# Reshaping a minibinder against a Photobacterium flagellin

Our target is a putative flagellin from Photobacterium, possibly just one domain of it.

Target: MVTSTSEVRTQSINFANASKKAAIVPSAADTIDTKKIAGSNLKQLSYQQDGYTVSKTLLAKGQQQVTSVQIAKQALGVVGRDLQAIKKILSTELIAQRAVSPSAQNNANHHLDSIKHALNNAKSDGLRVIDAELKVNIDRPITRTFSVPGLNVQRQREHSELIKLSFQQLGTVVVNMDAKLSDKALVSQIDRHVLPFGLRASQQDNGDIVFRTNEQGFQGLEGKVQVIGQGHRYPAGQANTLMIKPEPEGIEDSQFTFNNREQIRDTLVKVNQHLRQVQQSLDDIKAYQAVLAKQMADAKANTSLGDVKQVEEKLSQLSGAGNQQFSATYRSLAAQANVHRHTVVALLK

Starting binder: SKKEKKEKKLKKSAKKLAKKQSKYLKLKKSGKLKKVSKKEAKDFAYDAIDLYDDVQEFFSPMAVAILPIVIIALELIIEILRILKKQN

This is the structural model for those sequences.
């Protein structure tokens, strides 16, 4: 038992010497799988989501977020230093007015590889805490966006066509590509069909259908979607594989080129944009750490907030409060809502 | 501005959800949740999920005012969906 060290050194401000820090709590979380919900008692569980349940969820989530913030800060430090090194290398080559050195190219590329490695390793509980745009995502999973070439709704539809779309392990849907529906209505129909699988669909400006999901759902697609049609726009019979087109992942999809002075200038613009984003993200972390260092505000579900007037009054109160109360209250409410959202999606299957 | 357009959309969506929420809360008080159709329950659920997802992308003080509406709606939706499953 670790109880013998529980009270000493609470006044210490030297966190670097905390080798005796935080006893790991090994016991309670490991055994929950055996509890099944008895048939009709699910209402009792929803009522247990009052203040006590929110406080427990918020405490556990707060501790995880302290860790995630520290991981993100360390990774952004590495990324920032590598970007600054790349900037120095490119600026020196630009001034030199001679052929670009192969040594300089190798050094810049090694720094780029270090950046990609740091981003890939910056994970908390298996989830990345910095996206490819170098933004910190602590409150929700990073989403992945992709299109499916061949699922463009702006093409003329002379005939309605039932199509069967298979999203691999996520699920399969049957969609009526109705010739009489507007493009917007059709995409909305597809969105409703895929939502129970954790996908959201929307229309891109060029008429393509864009899908969004979390990282686990994206990996489950294995890069492909299958379609079976009725022979109009999509072949009948055997399933046809459509390869997905993932949205580019910012710096992870970047390939810096420095073969000539124009390419060096273009690359320097990209590097400076990334450095500005790193600084913005570090500022966001600093603001977030300030909020996490404070006691979480109580946030309780309130049935009296059922109409618009009450919403307007609450907004007015929050405009007068500091950002610190907003952030803590937001997180408590968002955590509660997220649990319910997950349950609803599961029940819609 | 982009922020103002998102705010107006969130307010409109919150009003829509609050109206449905009020309707179904009245049905709950009178013991009539079992009369909600499967289509109505799905429409209510999708409206609540849409609002939650939109609020999550709009990290502002207005989001704090909207989230209680979303929580209450989602709790009510869970209750309705479970009733509908028992009828099968």
């Amino acid at each position: 038992m670790v109880t013998s060290t529980s009270e000493v050194r609470t006044q210490s401000i030297n966190f670097a010497n905390a080798s005796k820090k935080a006893a790991i709590v090994p016991s309670a979380a490991d055994t929950i799988d055996t509890k099944k919900i008895a048939g009709s008692n699910l209402k009792q569980l929803s009522y247990q989501q009052d203040g006590y349940t929110v406080s427990k969820t918020l405490l556990a989530k707060g501790q995880q977020q302290v860790t995630s913030v520290q991981i993100a800060k360390q990774a952004l430090g590495v990324v920032g230093r590598d970007l600054q090194a790349i900037k120095k290398i490119l600026s020196t080559e630009l001034i030199a007015q001679r052929a670009v050195s192969p040594s300089a190219q190798n050094n810049a590329n090694h720094h780029l590889d270090s950046i990609k490695h740091a981003l890939n390793n910056a994970k908390s509980d298996g989830l990345r805490v910095i996206d490819a745009e170098l933004k910190v995502n602590i409150d929700r999973p990073i989403t992945r966006t992709f299109s499916v070439p061949g699922l463009n709704v702006q093409r003329q539809r002379e005939h309605s066509e039932l199509i069967k779309l298979s999203f691999q392990q996520l699920g399969t849907v049957v969609v009526n590509m109705d010739a009489k529906l507007s493009d917007k209505a059709l995409v909305s129909q597809i969105d409703r069909h895929v939502l129970p699988f954790g996908l959201r669909a929307s229309q891109q400006d060029n008429g393509d259908i864009v899908f969004r999901t979390n990282e686990q759902g994206f990996q489950g697609l294995e890069g492909k979607v299958q379609v079976i049609g009725q022979g109009h726009r999509y072949p009948a019979g055997q399933a046809n594989t459509l390869m997905i087109k993932p949205e580019p992942e910012g710096i992870e999809d970047s390939q810096f080129t420095f073969n000539n002075r124009e390419q060096i200038r273009d690359t320097l613009v990209k590097v400076n944009q990334h450095l500005r984003q790193v600084q913005q993200s570090l500022d966001d972390i600093k603001a977030y750490q300030a909020v996490l260092a404070k006691q979480m505000a109580d946030a309780k579900a309130n049935t009296s907030l059922g109409d618009v007037k009450q919403v307007e009054e609450k907004l007015s109160q929050l405009s007068g409060a500091g950002n610190q109360q907003f952030s803590a209250t937001y997180r408590s409410l968002a955590a509660q809502a997220n649990v319910h959202r997950h349950t609803v999606v599961a029940l819609l299957k | 501005s982009k922020k103002e357009k998102k705010e107006k959309k969130l307010k409109k969506s919150a009003k829509k959800l609050a109206k449905k929420q009020s309707k179904y809360l009245k049905l709950k008080k009178s013991g009539k949740l079992k009369k909600v159709s499967k289509k109505e329950a799905k429409d209510f659920a999708y409206d609540a999920i849409d609002l939650y997802d939109d609020v999550q992308e709009f990290f502002s003080p207005m989001a704090v005012a909207i989230l209680p509406i979303v929580i209450i709606a989602l709790e009510l939706i869970i209750e309705i969906l479970r009733i509908l499953k028992k009828q099968n």

Every structure and outcome here is a model's prediction, not an experimental measurement.

## 1. I78R and K86R

We begin with the starting binder as our template. Its Ile78, on helix 3, rests against target His340, Thr343, Val344 and Leu347, while Lys86 has no lasting contact. The modelled interface holds level, so the template stays. Arg78 gives up Val344 but hydrogen-bonds to His340, perhaps an even trade. Arg86 remains free.

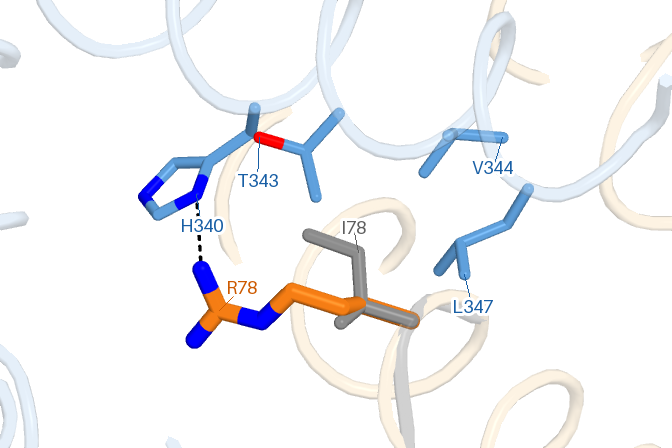
I78R beside target His340, Thr343, Val344 and Leu347, with the old side chain gray, the new one orange and the target blue. Each close-up shows one of several predicted models, with close polar atoms joined by dashes; the text goes by what most predictions agree on, which may be fewer bonds.

## 2. L74I and E75F

Binder Leu74 touches target His340, Arg341 and Val344, and Glu75 hydrogen-bonds to His340. This pair is expected to hurt, and we drop it. The binder has no reliable predicted placement, so contacts cannot tell us why.

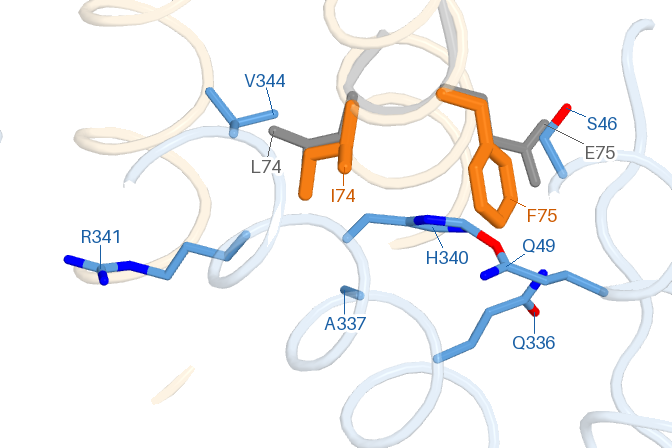
L74I and E75F near target His340, Arg341 and Val344.

## 3. Y46G and E79V

On binder helix 2, Tyr46 lies against target Arg192, Leu195 and Leu348; Glu79 has no steady partner. Little change is expected, and the template stands. Neither new residue makes lasting contact, which suggests the ring is dispensable here.

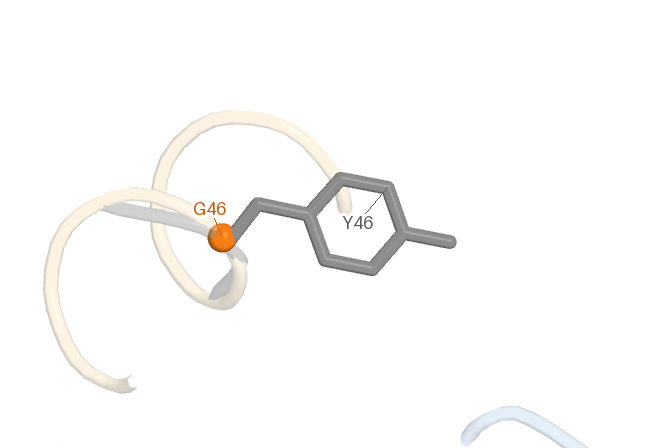
Y46G, with no target residue close enough to draw.

## 4. R82V

Binder Arg82 leans on target Leu347. The modelled interface neither improves nor deteriorates, so we keep arginine. Valine only grazes Leu347, suggesting this contact matters little.

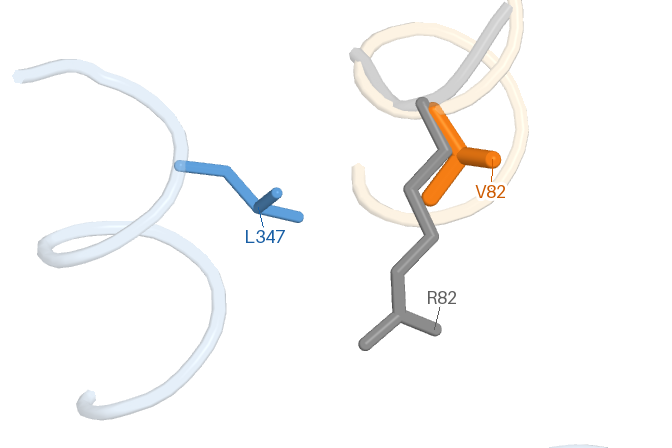
R82V beside target Leu347.

## 5. K42R and F59M

Binder Lys42 brushes target Leu348, and Phe59, in a loop, meets target Phe326 and Tyr330. We expect about the same interface and keep the template. Arg42 settles onto Leu348, while Met59 touches Ser327 and Tyr330, plausibly a comparable amount of packing.

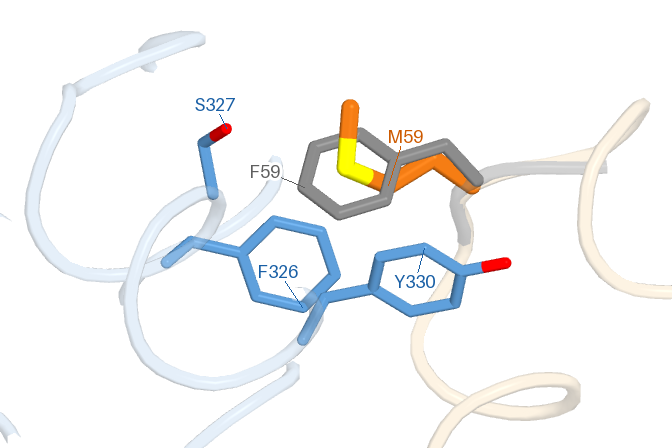
F59M with target Phe326, Ser327 and Tyr330.

## 6. I72R

Binder Ile72 only skims target Thr303. The replacement is expected to make little difference and is set aside. Arginine finds no steady partner, and there was probably little to lose.

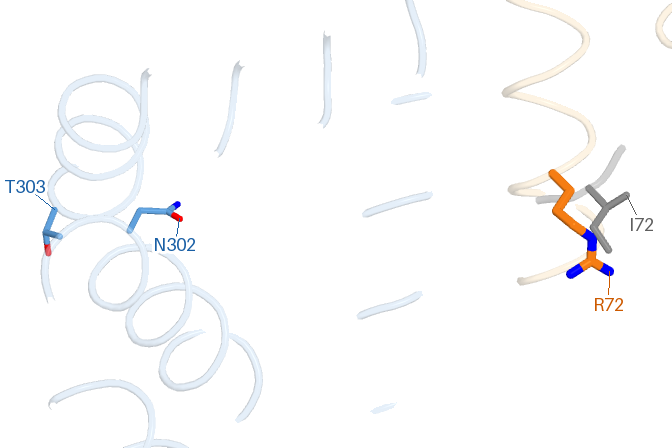
I72R near target Asn302 and Thr303.

## 7. K28L and D47S

Neither Lys28, on binder helix 1, nor Asp47, on helix 2, steadily touches the target. The modelled interface stays much as it was, and so does our template. The new residues are equally unengaged, which likely explains it.

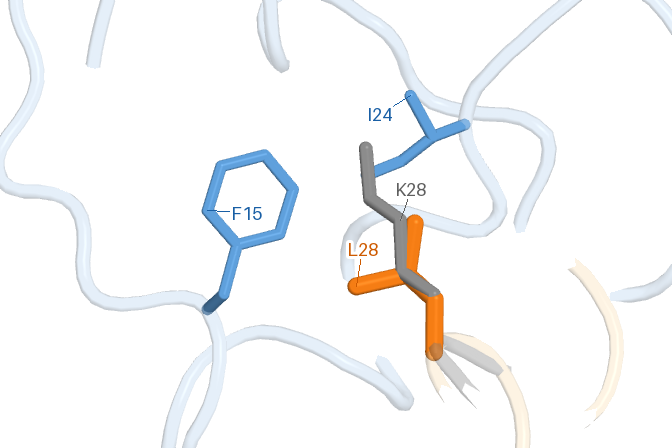
K28L with target Phe15 and Ile24.

## 8. Y52F and I71V

Binder Tyr52 sits against target Ala337, Asn338 and Arg341 and hydrogen-bonds to the Ala334 backbone. Binder Ile71 touches target Leu333, Gln336 and Ala337. Here the modelled interface improves, and this design becomes the template.

Both smaller residues keep their packing partners, though the hydrogen bond goes. The binder shifts, and its Phe59 leaves target Phe326 and Tyr330 for Ile138 and Tyr288. Trimming may allow a better seating, but we cannot credit either replacement alone.

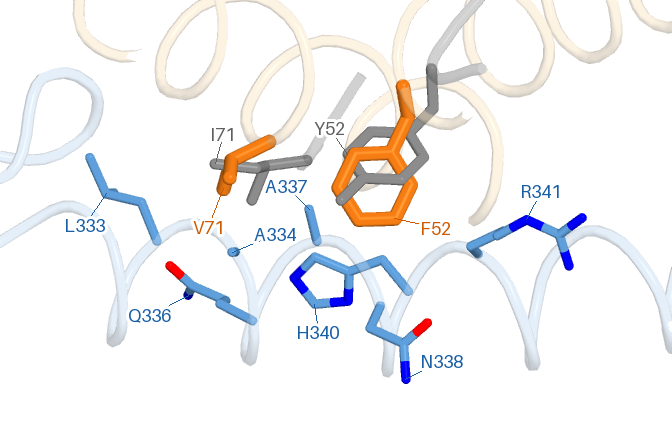
Y52F and I71V along target Leu333, Ala334, Gln336, Ala337, Asn338 and Arg341.

## 9. Y46D

Binder Tyr46 still covers target Arg192, Leu195 and Leu348. Aspartate is expected to hurt, so tyrosine stays. The binder docks differently, with Asp46 out of contact. Since glycine was tolerated on the earlier template, the trouble may be added negative charge near target Asp191 and binder Asp50.

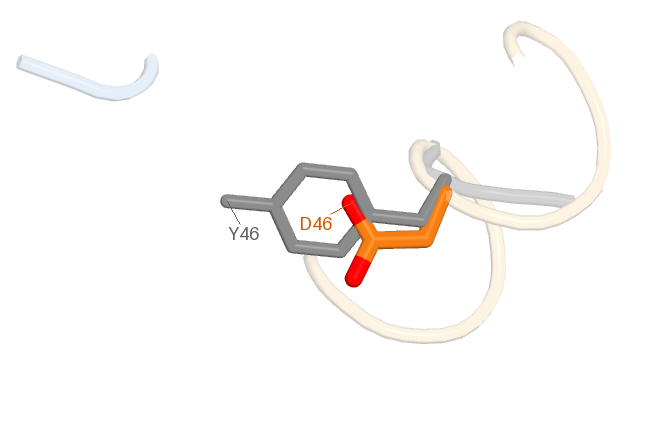
Y46D, with no target residue within drawing range.

## 10. E57S and E75R

Binder Glu57 forms a salt bridge with target Arg212 and a backbone hydrogen bond with Arg140. Binder Glu75 hydrogen-bonds to target Gln336 and His340. The modelled interface comes out about even, leaving the template in place. Ser57 loses its contacts, while Arg75 keeps the His340 bond and reaches target Ile13 and Phe15, possibly compensating.

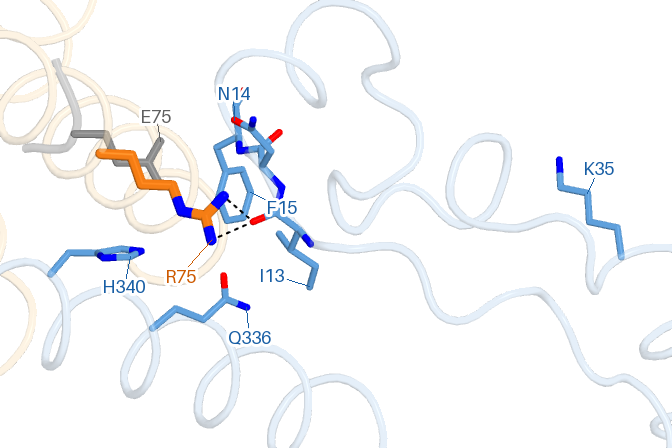
E75R with target Ile13, Phe15, Gln336 and His340.

## 11. K3E and A65V

Binder Lys3 touches target Gln280 and pairs with Asp284; Ala65, on helix 3, has no steady contact in this template. Together the replacements are expected to help, and we carry both forward.

Val65 now reaches target Leu305. Glu3 rests on target Ala287, despite sitting near the like-charged Asp284. As the binder shifts, its Glu7 and Ser60 engage target Gln295. Added hydrophobic contact and the new seating may be responsible, though the two effects are not separated.

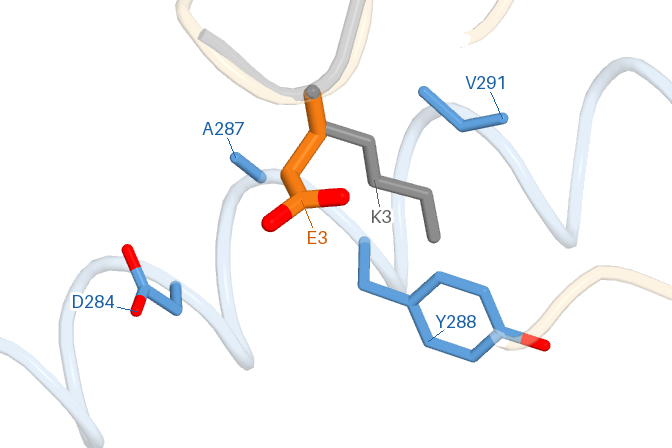
K3E with target Asp284, Ala287, Tyr288 and Val291.

## 12. S60G

In the binder's loop, Ser60 hydrogen-bonds to target Gln295. With glycine the modelled interface improves, giving us a new template.

Gly60 itself hardly touches the target, so look next door. Binder Phe59 gives up target Val136 and a backbone bond to Tyr288, but gains Gln65, Val69 and Leu292. Glycine's small size and backbone freedom probably let that ring nestle in.

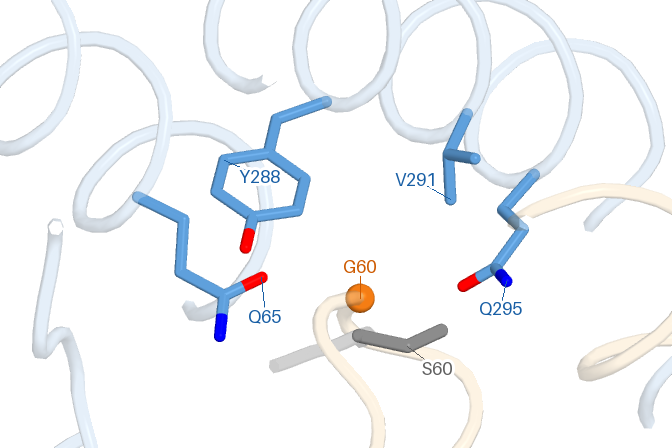
S60G near target Gln65, Tyr288, Val291 and Gln295.

## 13. P68Y

Binder Pro68 nests among target Val311, Lys314, Leu315 and Leu333. The modelled interface deteriorates, and we retain proline. Tyrosine keeps only Leu315 of these, reaching out to hydrogen-bond with the target's Gly322 backbone. Binder Lys11 and Lys15 also lose target Leu305. The ring seems too large for this niche.

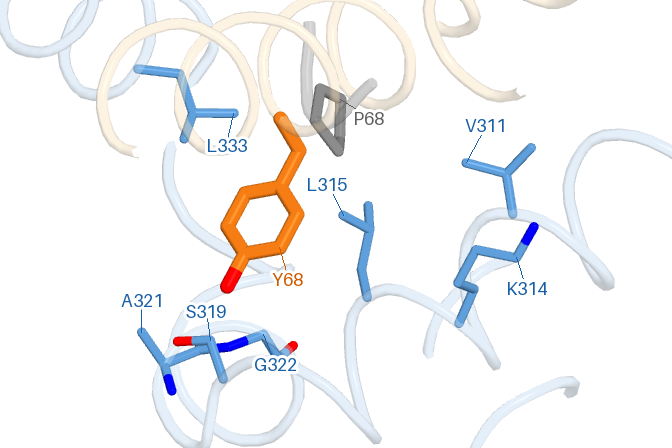
P68Y among target Val311, Lys314, Leu315, Gly322 and Leu333.

## 14. V64H

Binder Val64 contacts target Thr57, Leu58, Lys61 and Tyr330. We expect histidine to hurt, so valine remains. His64 gains a backbone hydrogen bond to Tyr330 but loses Thr57 and Leu58. A bulkier, more polar ring probably fits this spot poorly.

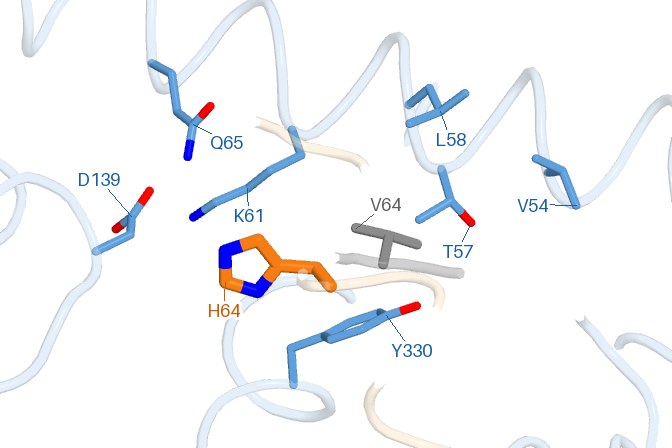
V64H with target Thr57, Leu58, Lys61 and Tyr330.

## 15. L67S

Binder Leu67 lies across target Tyr330, Leu333 and Ala334. The modelled interface deteriorates sharply, and the template is kept. Serine holds none of these contacts, and the binder shifts, its Lys11 and Lys15 leaving target Leu305. Leu67 appears to be a hydrophobic anchor that a small polar group cannot replace.

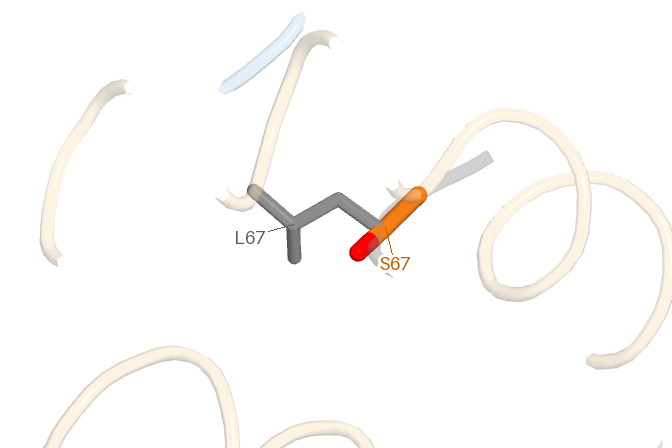
L67S, with no target residue near enough to show.

## 16. A14Y and Q56I

Binder Ala14 just grazes target Leu305, and Gln56 touches target Pro141. These replacements are expected to hurt, so neither is kept. Ile56 retains Pro141, and Tyr14 presses on Leu305 and hydrogen-bonds to its backbone. Binder Lys15 and Ile69 lose that leucine, however, so crowding is one possible cause.

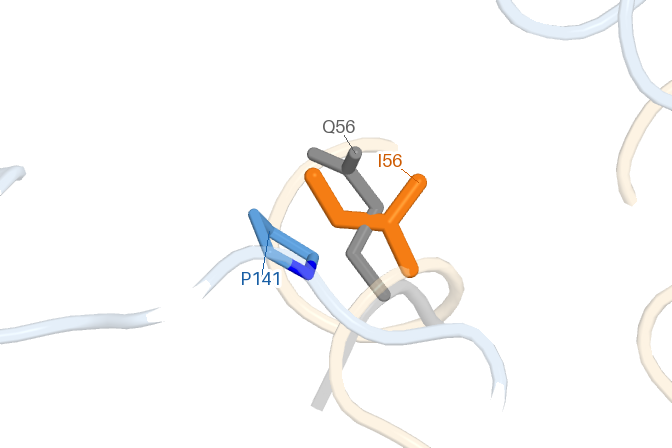
Q56I beside target Pro141.

## 17. F52L and E75Q

Binder Phe52 touches target Ala337, Asn338 and Arg341. Binder Glu75 hydrogen-bonds to target His340 and now forms a salt bridge with Lys314. In this design the modelled interface deteriorates, and we stay with the template. Leu52 loses Asn338, while Gln75 keeps His340 but loses the salt bridge. Either loss could matter.

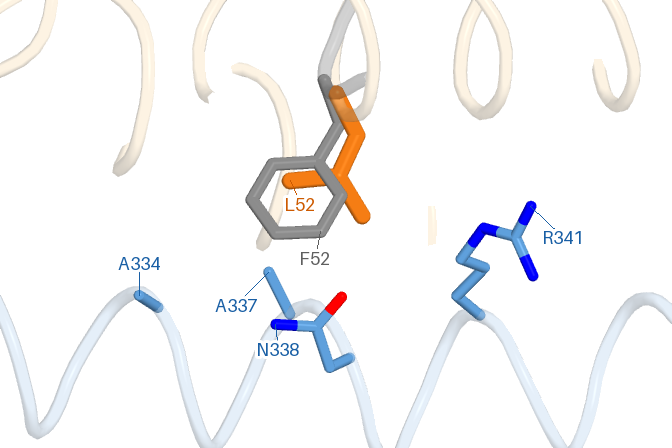
F52L with target Ala334, Ala337, Asn338 and Arg341.

## What this target wants

Our best is design 12, carrying K3E, Y52F, S60G, A65V and I71V. Its modelled interface is confidently placed and greatly improved over the start.

Final binder: SKEEKKEKKLKKSAKKLAKKQSKYLKLKKSGKLKKVSKKEAKDFAYDAIDLFDDVQEFFGPMAVVILPIVVIALELIIEILRILKKQN

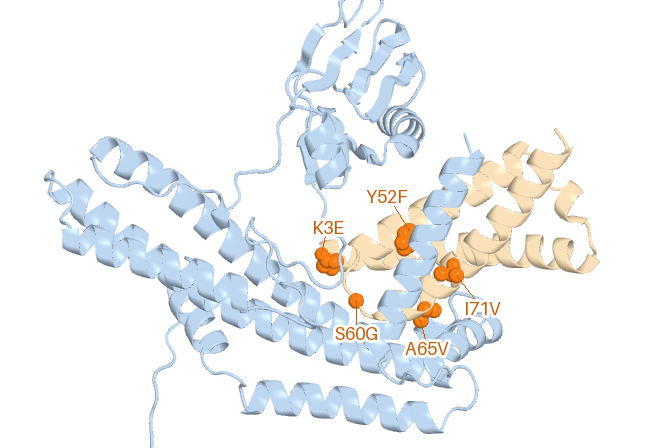
The final complex, target pale blue and binder pale orange, with side chains that differ from the start as orange spheres.

The predictions favor a closely fitted hydrophobic face on binder helix 3: leucine at 67 against target Tyr330, Leu333 and Ala334, flanked by compact Val64 and Pro68. Val65 and Val71 fit this picture, though each arrived with another replacement. In the binder's loop, they favor glycine at 60, with Phe59 tucked among target Val69, Ile138, Tyr288 and Leu292.

Around that core, binder Phe52 covers target Ala337 and Asn338. Binder Asp50 and Asp53 pair with target Arg192, Arg200 and Arg341, although neither was varied. Binder position 75 seems to suit a long polar side chain that reaches target His340.

The predictions argue against serine at binder position 67, bulky rings at 64 or 68, and aspartate at 46. A new hydrogen bond is not expected to help much here if it costs a snug fit.